# Mutating a nanobody against an archaeal isochorismatase-like protein

An arginine on a loop marked the site where a nanobody met its target, an isochorismatase-like domain-containing protein from Archaea. All structures and binding effects described here were computed rather than measured.

Target sequence: MLLLIDVQRGFVSARTEHAVQRIRDLLDCPFGTVVATRFVNVPGSPYRELMGWTGMSSPPDTDLLDFVEERADAVIEKHLYTAVGGRLLALLQERGAGTVYIAGFDTDCCILKNAEDLFERGIPCRVLMHYTASNGGPASEDAARTVLMRSIGSAGVIDGPIGPSDI

Starting nanobody: QVQLVESGGGLVQAGGSLRLSCAASRSILGKYIMGWYRQAPGKQRELVADISIAGSTDYADSVKGRFTIARDNAKNTAYLQMNSLKPEDTAVYYCNANFPFSGSDELWGQGTQVTVSS

Folding the sequences together gives this model.
């Protein structure tokens, strides 16, 4: 299973746009199931109340990139960092998925949180660092790598590009 | 509405130095990640230097050791010190600011020309 985290128009910036083509190329790999998440920053969210951030509230910013929407077998809307919950866990069980591969935005936020939540559920996961980016910039991506290598183990962090034979 | 205004570009001989400035019209830079990008004729825009809210910096390999990014939050200004300039540094240089959670708040300056003569 590939879990595409928040590959949405409003998360594309000068700091993340290089990952868009990488993610497009990743979808040529023979993943059995592709699940995409859609983040929406709703009224009353901790992002608004605790951080003063009101972005990602409505279309077009909340729209999935077209190639993701076309390819995804399921879309999970979420209002917080994690998508790891009843619907995702049910999809994993139904599909008999062994390892969950993770790509998308942002490396140090939603990617990190979902990887650690899968780890705590005992679900094998691989963060595909080459296919992630952060609106926090390269320093935030490096910090996320360091944290993930400790928190989920180095085998769960893939730095280089992958090909179809790696699935 | 926040605007970014670059200054300090111009013509310089190879081996020379320039200091670019990026002044924000209203925003407090302490909430934005700041960066410098450049675009040479016929090429794609590329990252030159980036500075986080906490002050962590990142540089393109082609400019490491020659360029330094800095920010002065009290003056709402970011700087790019460019030393040991080479003809291949010739480009339009753009200031960029982004709120750290999405590209929807991303801001660009108008660009300033830097020309390095041999």
């Amino acid at each position: 299973m590939l879990l595409l985290i928040d590959v949405q128009r409003g998360f594309v910036s000068a700091r993340t746009e290089h990952a868009v083509q990488r993610i497009r190329d990743l979808l040529d790999c023979p993943f059995g199931t592709v699940v995409a998440t859609r983040f929406v920053n709703v009224p009353g969210s901790p992002y608004r109340e605790l951080m003063g951030w009101t972005g990602m509230s409505s279309p077009p910013d909340t729209d999935l990139l077209d190639f993701v929407e076309e390819r995804a077998d399921a879309v999970i809307e979420k209002h917080l960092y994690t998508a790891v919950g009843g619907r995702l866990l049910a999809l994993l069980q139904e599909r008999g998925a062994g390892t969950v591969y993770i790509a998308g935005f942002d490396t140090d936020c939603c990617i990190l949180k979902n990887a650690e939540d899968l780890f705590e559920r005992g679900i094998p996961c691989r963060v595909l660092m080459h296919y992630t980016a952060s609106n926090g910039g390269p320093a935030s991506e490096d910090a996320a790598r360091t944290v993930l290598m400790r928190s989920i183990g180095s085998a769960g962090v893939i730095d280089g590009p992958i090909g179809p034979s790696d699935i | 509405q926040v605007q970014l205004v670059e200054s300090g570009g111009g013509l310089v001989q190879a081996g020379g130095s320039l200091r670019l400035s990026c002044a924000a019209s209203r925003s407090i830079l302490g909430k934005y990640i700041m960066g410098w990008y450049r675009q040479a004729p016929g090429k794609q825009r590329e990252l030159v230097a980036d500075i986080s809210i906490a002050g962590s910096t990142d540089y393109a390999d082609s400019v490491k050791g020659r360029f330094t990014i800095a920010r002065d939050n009290a003056k709402n200004t970011a700087y790019l010190q460019m030393n040991s300039l080479k003809p291949e540094d010739t480009a339009v240089y753009y200031c960029n600011a982004n709120f750290p959670f999405s590209g929807s708040d991303e801001l660009w300056g108008q660009g300033t020309q830097v020309t390095v003569s041999s």

Numbering runs sequentially along each chain, without an antibody scheme. Initially, that arginine, target Arg15, formed a salt bridge with binder Asp50, hydrogen-bonded to binder Asn96 and rested against binder Ile33. The nanobody's third complementarity-determining region (CDR3) lay across target Phe11, Met51 and Trp53. Each trial mutated the current lead, meaning the best design up to that point.

## 1. S56W + D105L

The predicted binding call for S56W + D105L was a loss. Binder Ser56 in CDR2 had only grazed target Ala139, as Asp105 in CDR3 had target Trp53. Hydrophobic replacements can turn such near misses into packing, but this variant could not be placed confidently on the target, and the old contacts did not explain why.

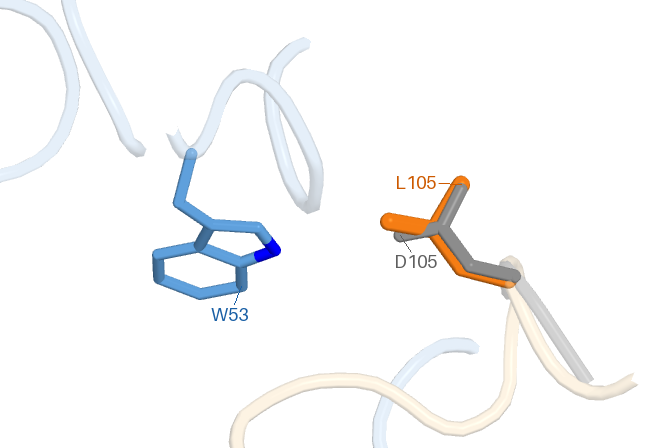
Binder D105L beside target Trp53, with the old side chain gray, the new one orange and target residues blue. These views use one predicted model apiece and draw its polar contacts as dashes; the text goes by what most predictions agree on, which may be fewer bonds.

## 2. F101Y + S102L

Once F101Y + S102L was introduced, the modelled interaction weakened. In CDR3, Phe101 had leaned on target Met51 and Trp53, while Ser102 sat against target Phe11, Trp53 and Met56. No reliable complex emerged. The added hydroxyl may have suited its nonpolar neighbors poorly, or leucine may have lacked room.

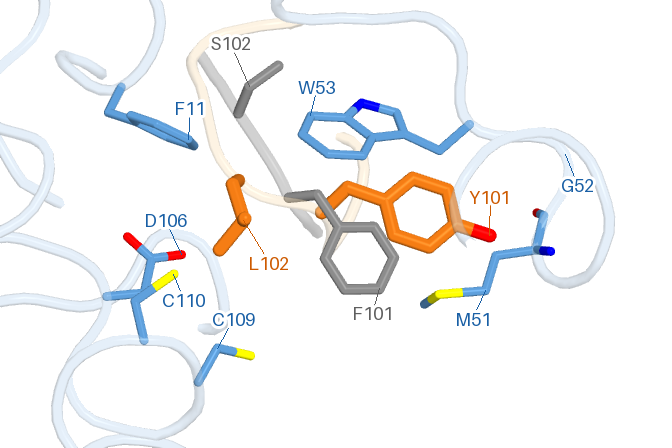
Binder F101Y + S102L laid onto the earlier design's pose, with target residues including Phe11, Met51 and Trp53.

## 3. F99L + E106Y

With F99L + E106Y, predicted binding dropped sharply. CDR3 Phe99 had contacted target Trp53, while Glu106 lay against target Ser13 and hydrogen-bonded to the backbone of target Ala14. The variant's position was uncertain. Losing either the aromatic ring or the carboxylate, a good partner for a backbone amide, could have contributed.

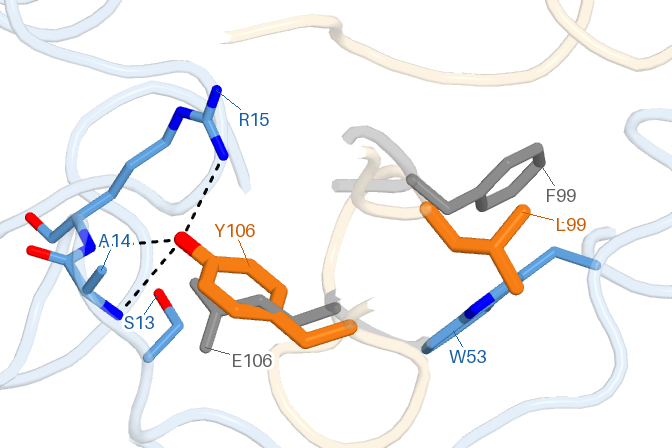
Binder F99L + E106Y with target Ser13, Ala14, Arg15 and Trp53.

## 4. S102T + E106D

For the binder carrying S102T + E106D, computed association was strongly disfavored relative to the current lead. Both CDR3 mutations were chemically conservative, yet they left no dependable binding mode. Threonine's extra methyl may have crowded target Phe11, Trp53 and Met56, or the shorter aspartate may have fallen short of the target's Ala14 backbone.

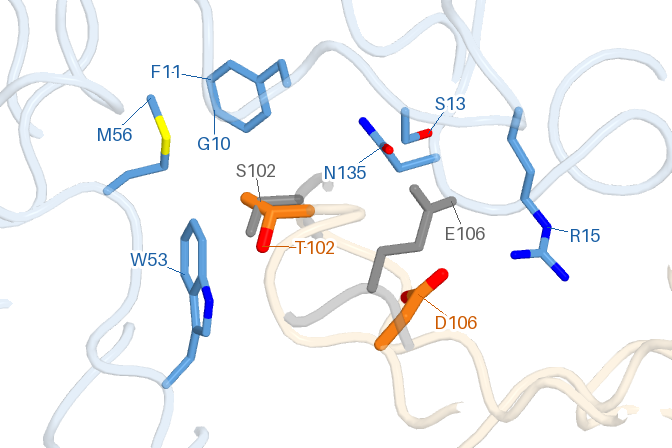
Binder S102T + E106D with target residues including Phe11, Ser13, Trp53 and Met56.

## 5. G35L

The prediction for G35L was a large loss of binding. Gly35 in CDR1 had just brushed target Arg15, and the leucine variant found no convincing placement. A side chain here probably intruded on the space that the arginine occupied. A residue with little contact can still matter by leaving room.

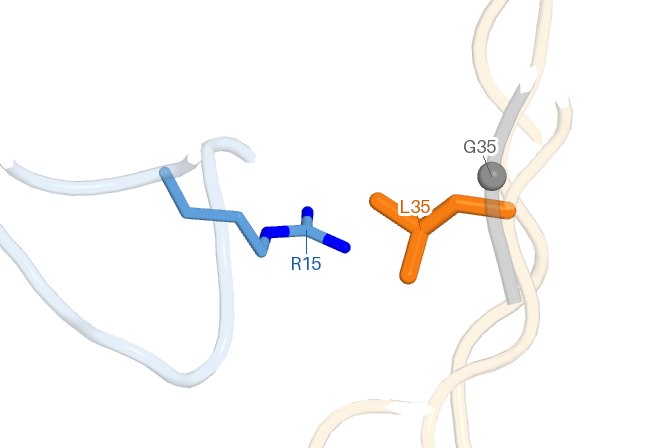
Binder G35L beside target Arg15.

## 6. S102L

Once S102L was introduced alone, the predicted interaction weakened. This isolated one CDR3 mutation from trial 2, and again no reliable complex formed. Serine's neighbors, target Phe11, Trp53 and Met56, were hydrophobic and chemically suited to leucine, so size or shape was the likelier problem.

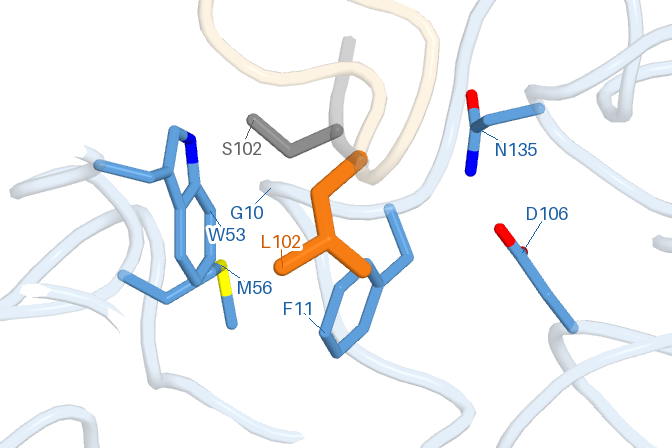
Binder S102L with target residues including Phe11, Trp53 and Met56.

## 7. F99M

With F99M, modelled binding held about steady, so the starting design remained the current lead. Methionine gave up this CDR3 position's packing on target Trp53 and only skimmed target Asn135. Binder Ser102 also lost its packing on that tryptophan, while binder Ser104 exchanged a backbone hydrogen bond with target Gly10 for a bond to target Asp61. Either the phenyl ring had contributed little or the rearrangement compensated.

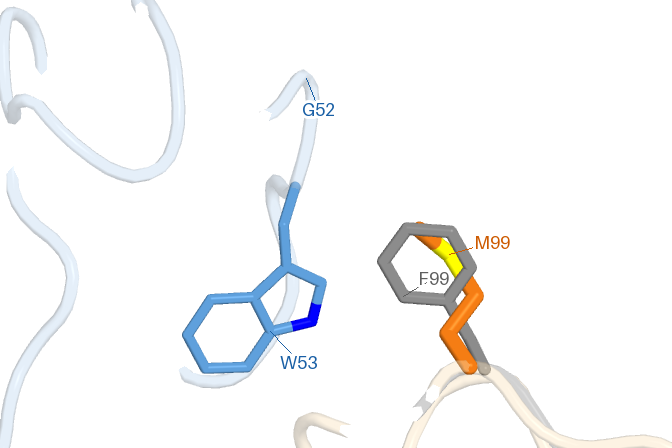
Binder F99M with target Gly52 and Trp53.

## 8. S102G

For the binder carrying S102G, predicted association was favored over the current lead. This CDR3 position surrendered its packing, leaving only light touches on target Gly10, Trp53 and Asn135, and binder Gly103 lost its backbone hydrogen bond to target Asn135. The gains came elsewhere. Binder Phe101 reached target Cys109, binder Ser104 hydrogen-bonded to target Asp61, and framework Arg45 formed a salt bridge with target Glu17.

Glycine takes little space and permits backbone angles that other residues resist, so it plausibly let the loop settle more comfortably. S102G was carried forward.

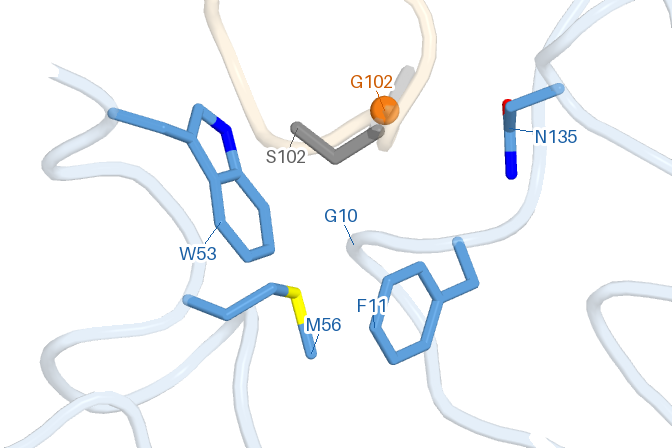
Binder S102G with target Gly10, Phe11, Trp53, Met56 and Asn135.

## 9. F101L + G102K

The computed binding call for F101L + G102K was a large loss. CDR3 Phe101 had nestled against target Met51, Trp53 and Cys109, with Gly102 making little contact. The variant could not be positioned with confidence. Leucine may have filled the ring's space poorly, and lysine brought length and charge where the smallest residue had fared best.

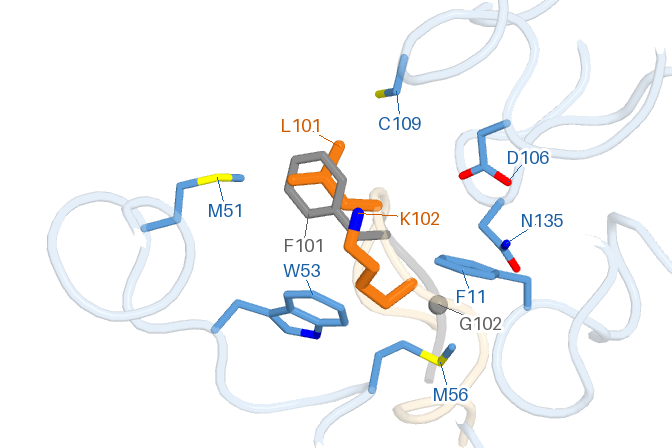
Binder F101L + G102K with target residues including Phe11, Met51, Trp53 and Cys109.

## 10. G35K + P100S

Once G35K + P100S was introduced, the modelled interaction weakened greatly, leaving no trustworthy arrangement. Replacing CDR1 Gly35 with lysine presumably put bulk and like charge beside target Arg15. In CDR3, Pro100 had shared a backbone hydrogen bond with target Gly136, and the more flexible serine may have loosened that geometry. The two effects could not be separated.

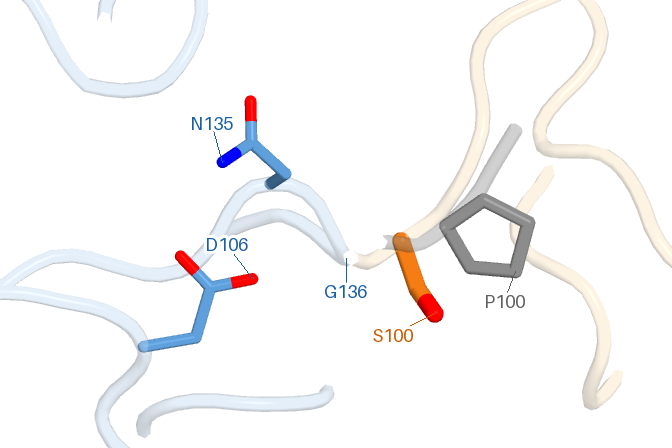
Binder P100S with target Asp106, Asn135 and Gly136.

## 11. M34V + F99W

With M34V + F99W, predicted binding rose sharply. CDR1 position 34 made only glancing contact with target Arg15, before and after. In CDR3, Trp99 kept phenylalanine's contact with target Trp53 and extended to target Met51. Binder Pro100 now rested on both residues too, and binder Phe101 gained packing against target Phe11.

The broader indole ring plausibly drew this hydrophobic cluster together, although neither mutation was tested alone and valine could have helped indirectly. Both joined S102G in the current lead.

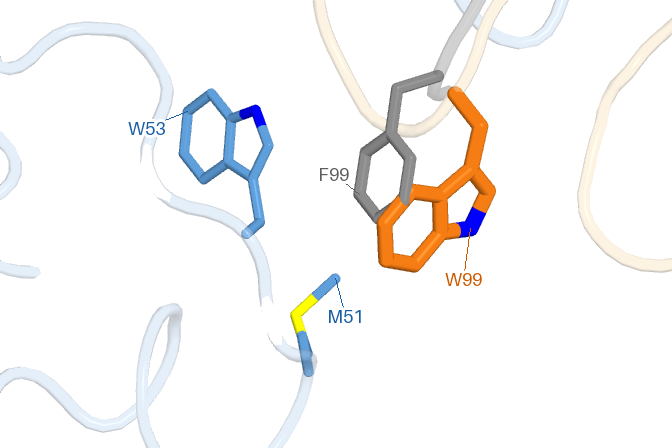
Binder F99W with target Met51 and Trp53.

## 12. D58V + G103M

For the binder carrying D58V + G103M, computed association was strongly disfavored relative to the current lead. In CDR2, Val58 retained contact with target Pro138 and added Ala139. In CDR3, Met103 kept the backbone hydrogen bond with target Gly10 and added packing on target Val12 and Ser13. However, binder Trp99 lost its packing on target Met51, as did binder Pro100 on target Met51 and Trp53. The new contacts apparently came at the expense of more valuable ones.

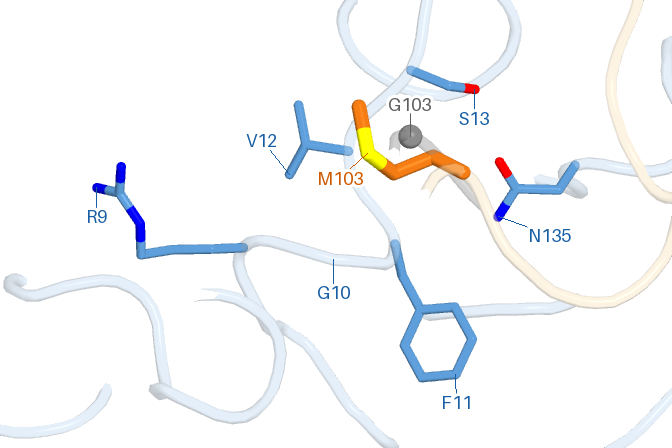
Binder G103M with target residues including Gly10, Val12 and Ser13.

## 13. F101W + G103D

The predicted binding call for F101W + G103D was a large loss. In the current lead's CDR3, Phe101 fitted among target Phe11, Met51, Trp53, Tyr81 and Cys109, with a backbone hydrogen bond to target Asn135. Tryptophan retained only the Met51 and Trp53 contacts, suggesting it was too large for the pocket.

Binder Asp103 kept the backbone bond with target Gly10 but placed negative charge near target Asp61, and binder Asp58 likewise approached target Asp142. Binder Pro100 regained its backbone bond with target Gly136, but it and Trp99 slipped off target Met51, and binder Asn98 lost its hydrogen bond to target Asn135.

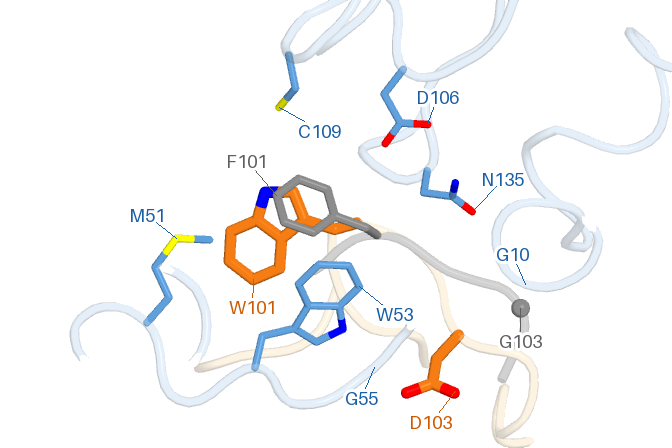
Binder F101W + G103D with target residues including Gly10, Met51, Trp53 and Cys109.

## 14. N98F

Once N98F was introduced, the computed interaction weakened severely, and no credible complex remained. CDR3 Asn98 had hydrogen-bonded to target Asn135. A phenyl ring cannot replace that polar link, and its bulk may also have displaced the loop.

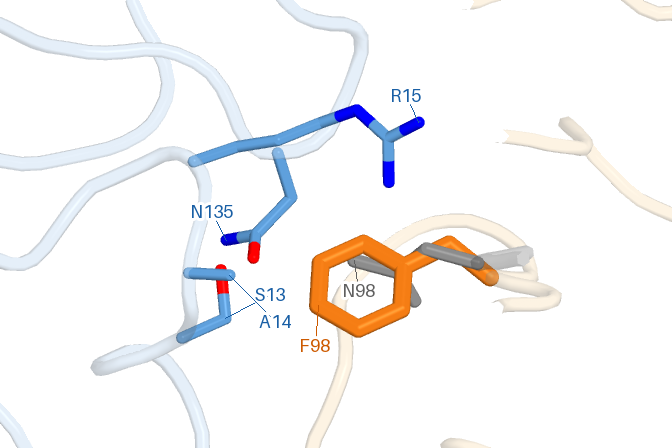
Binder N98F with target Ser13, Ala14, Arg15 and Asn135.

## 15. G35F + N96D

With G35F + N96D, modelled binding dropped steeply. CDR1 Gly35 had bordered target Arg15, to which CDR3 Asn96 hydrogen-bonded. Aspartate could in principle pair with the arginine, but the variant's placement was unresolved. Crowding by phenylalanine would fit the earlier losses at position 35, though the effect of N96D alone remained unknown.

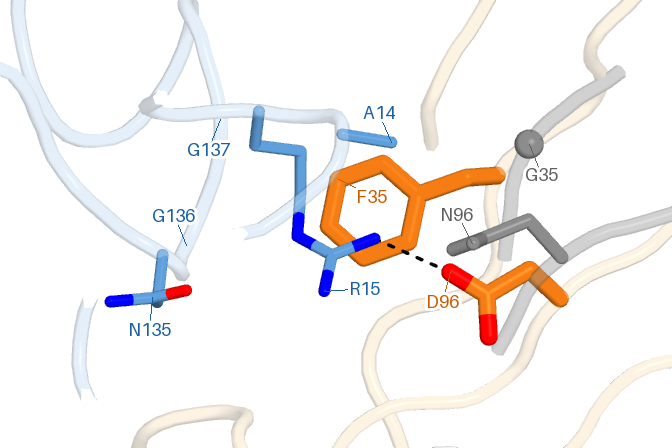
Binder G35F + N96D with target residues including Ala14, Arg15 and Asn135.

## 16. D58E

For the binder carrying D58E, predicted association was roughly on par with the current lead, and the mutation was not kept. The longer CDR2 side chain still touched target Pro138 and reached Ala139, but its charge came close to target Asp142. Added packing and repulsion may have cancelled out.

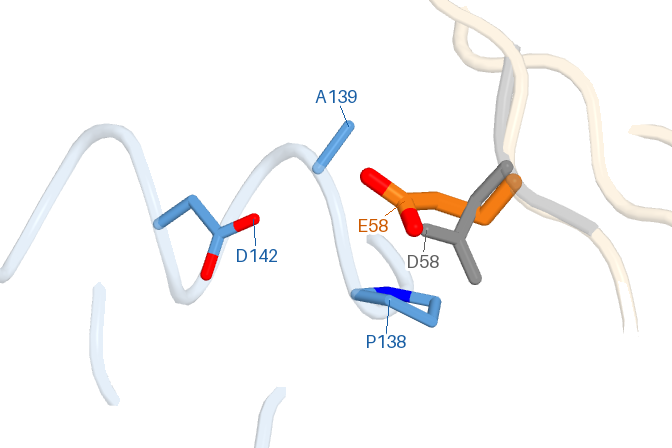
Binder D58E with target Pro138, Ala139 and Asp142.

## The resulting design

The best design carried M34V + F99W + S102G. It was predicted to bind far better than the start, with moderate confidence in the modelled interface.

Final nanobody: QVQLVESGGGLVQAGGSLRLSCAASRSILGKYIVGWYRQAPGKQRELVADISIAGSTDYADSVKGRFTIARDNAKNTAYLQMNSLKPEDTAVYYCNANWPFGGSDELWGQGTQVTVSS

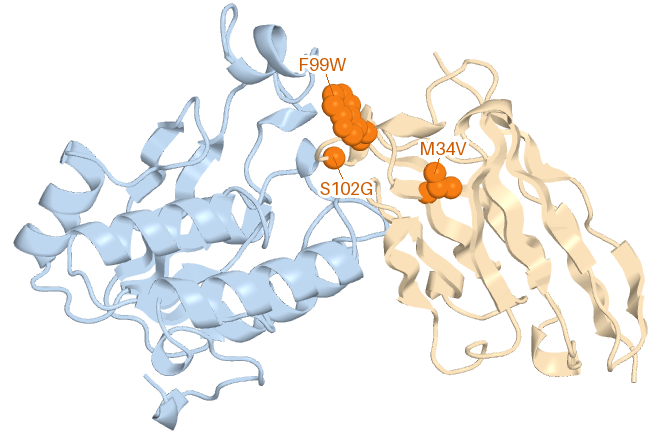
The final complex, with the target pale blue, the binder pale orange and the M34V + F99W + S102G side chains as orange spheres.

## What this target wanted from a binder

The predictions favored a hydrophobic CDR3 stretch over target Met51 and Trp53: tryptophan at binder position 99 (tested only alongside Val34), proline at 100 and a phenylalanine at 101 that also reached target Phe11, Tyr81 and Cys109. Glycine was preferred at 102, while variants replacing binder Gly103, whose backbone bonded to target Gly10, fared poorly.

Around target Arg15, the favored design kept binder Ile33 for packing, Asp50 for opposite charge, Asn96 for hydrogen bonding and Gly35, apparently for space. Further polar links joined binder Asn98 to target Asn135, binder Ser104 to target Asp61, binder Arg45 to target Glu17, and binder Glu106 to the backbone of target Ala14, a residue also covered by framework Tyr37 and Trp108.

The predictions argued against bulk at binder positions 35 and 102 and a hydrophobic ring at 98. Less directly, through paired mutations, they discouraged resizing binder Phe101, replacing binder Glu106, placing acid near target Asp61, and gaining peripheral contacts at the cost of packing on target Met51 and Trp53.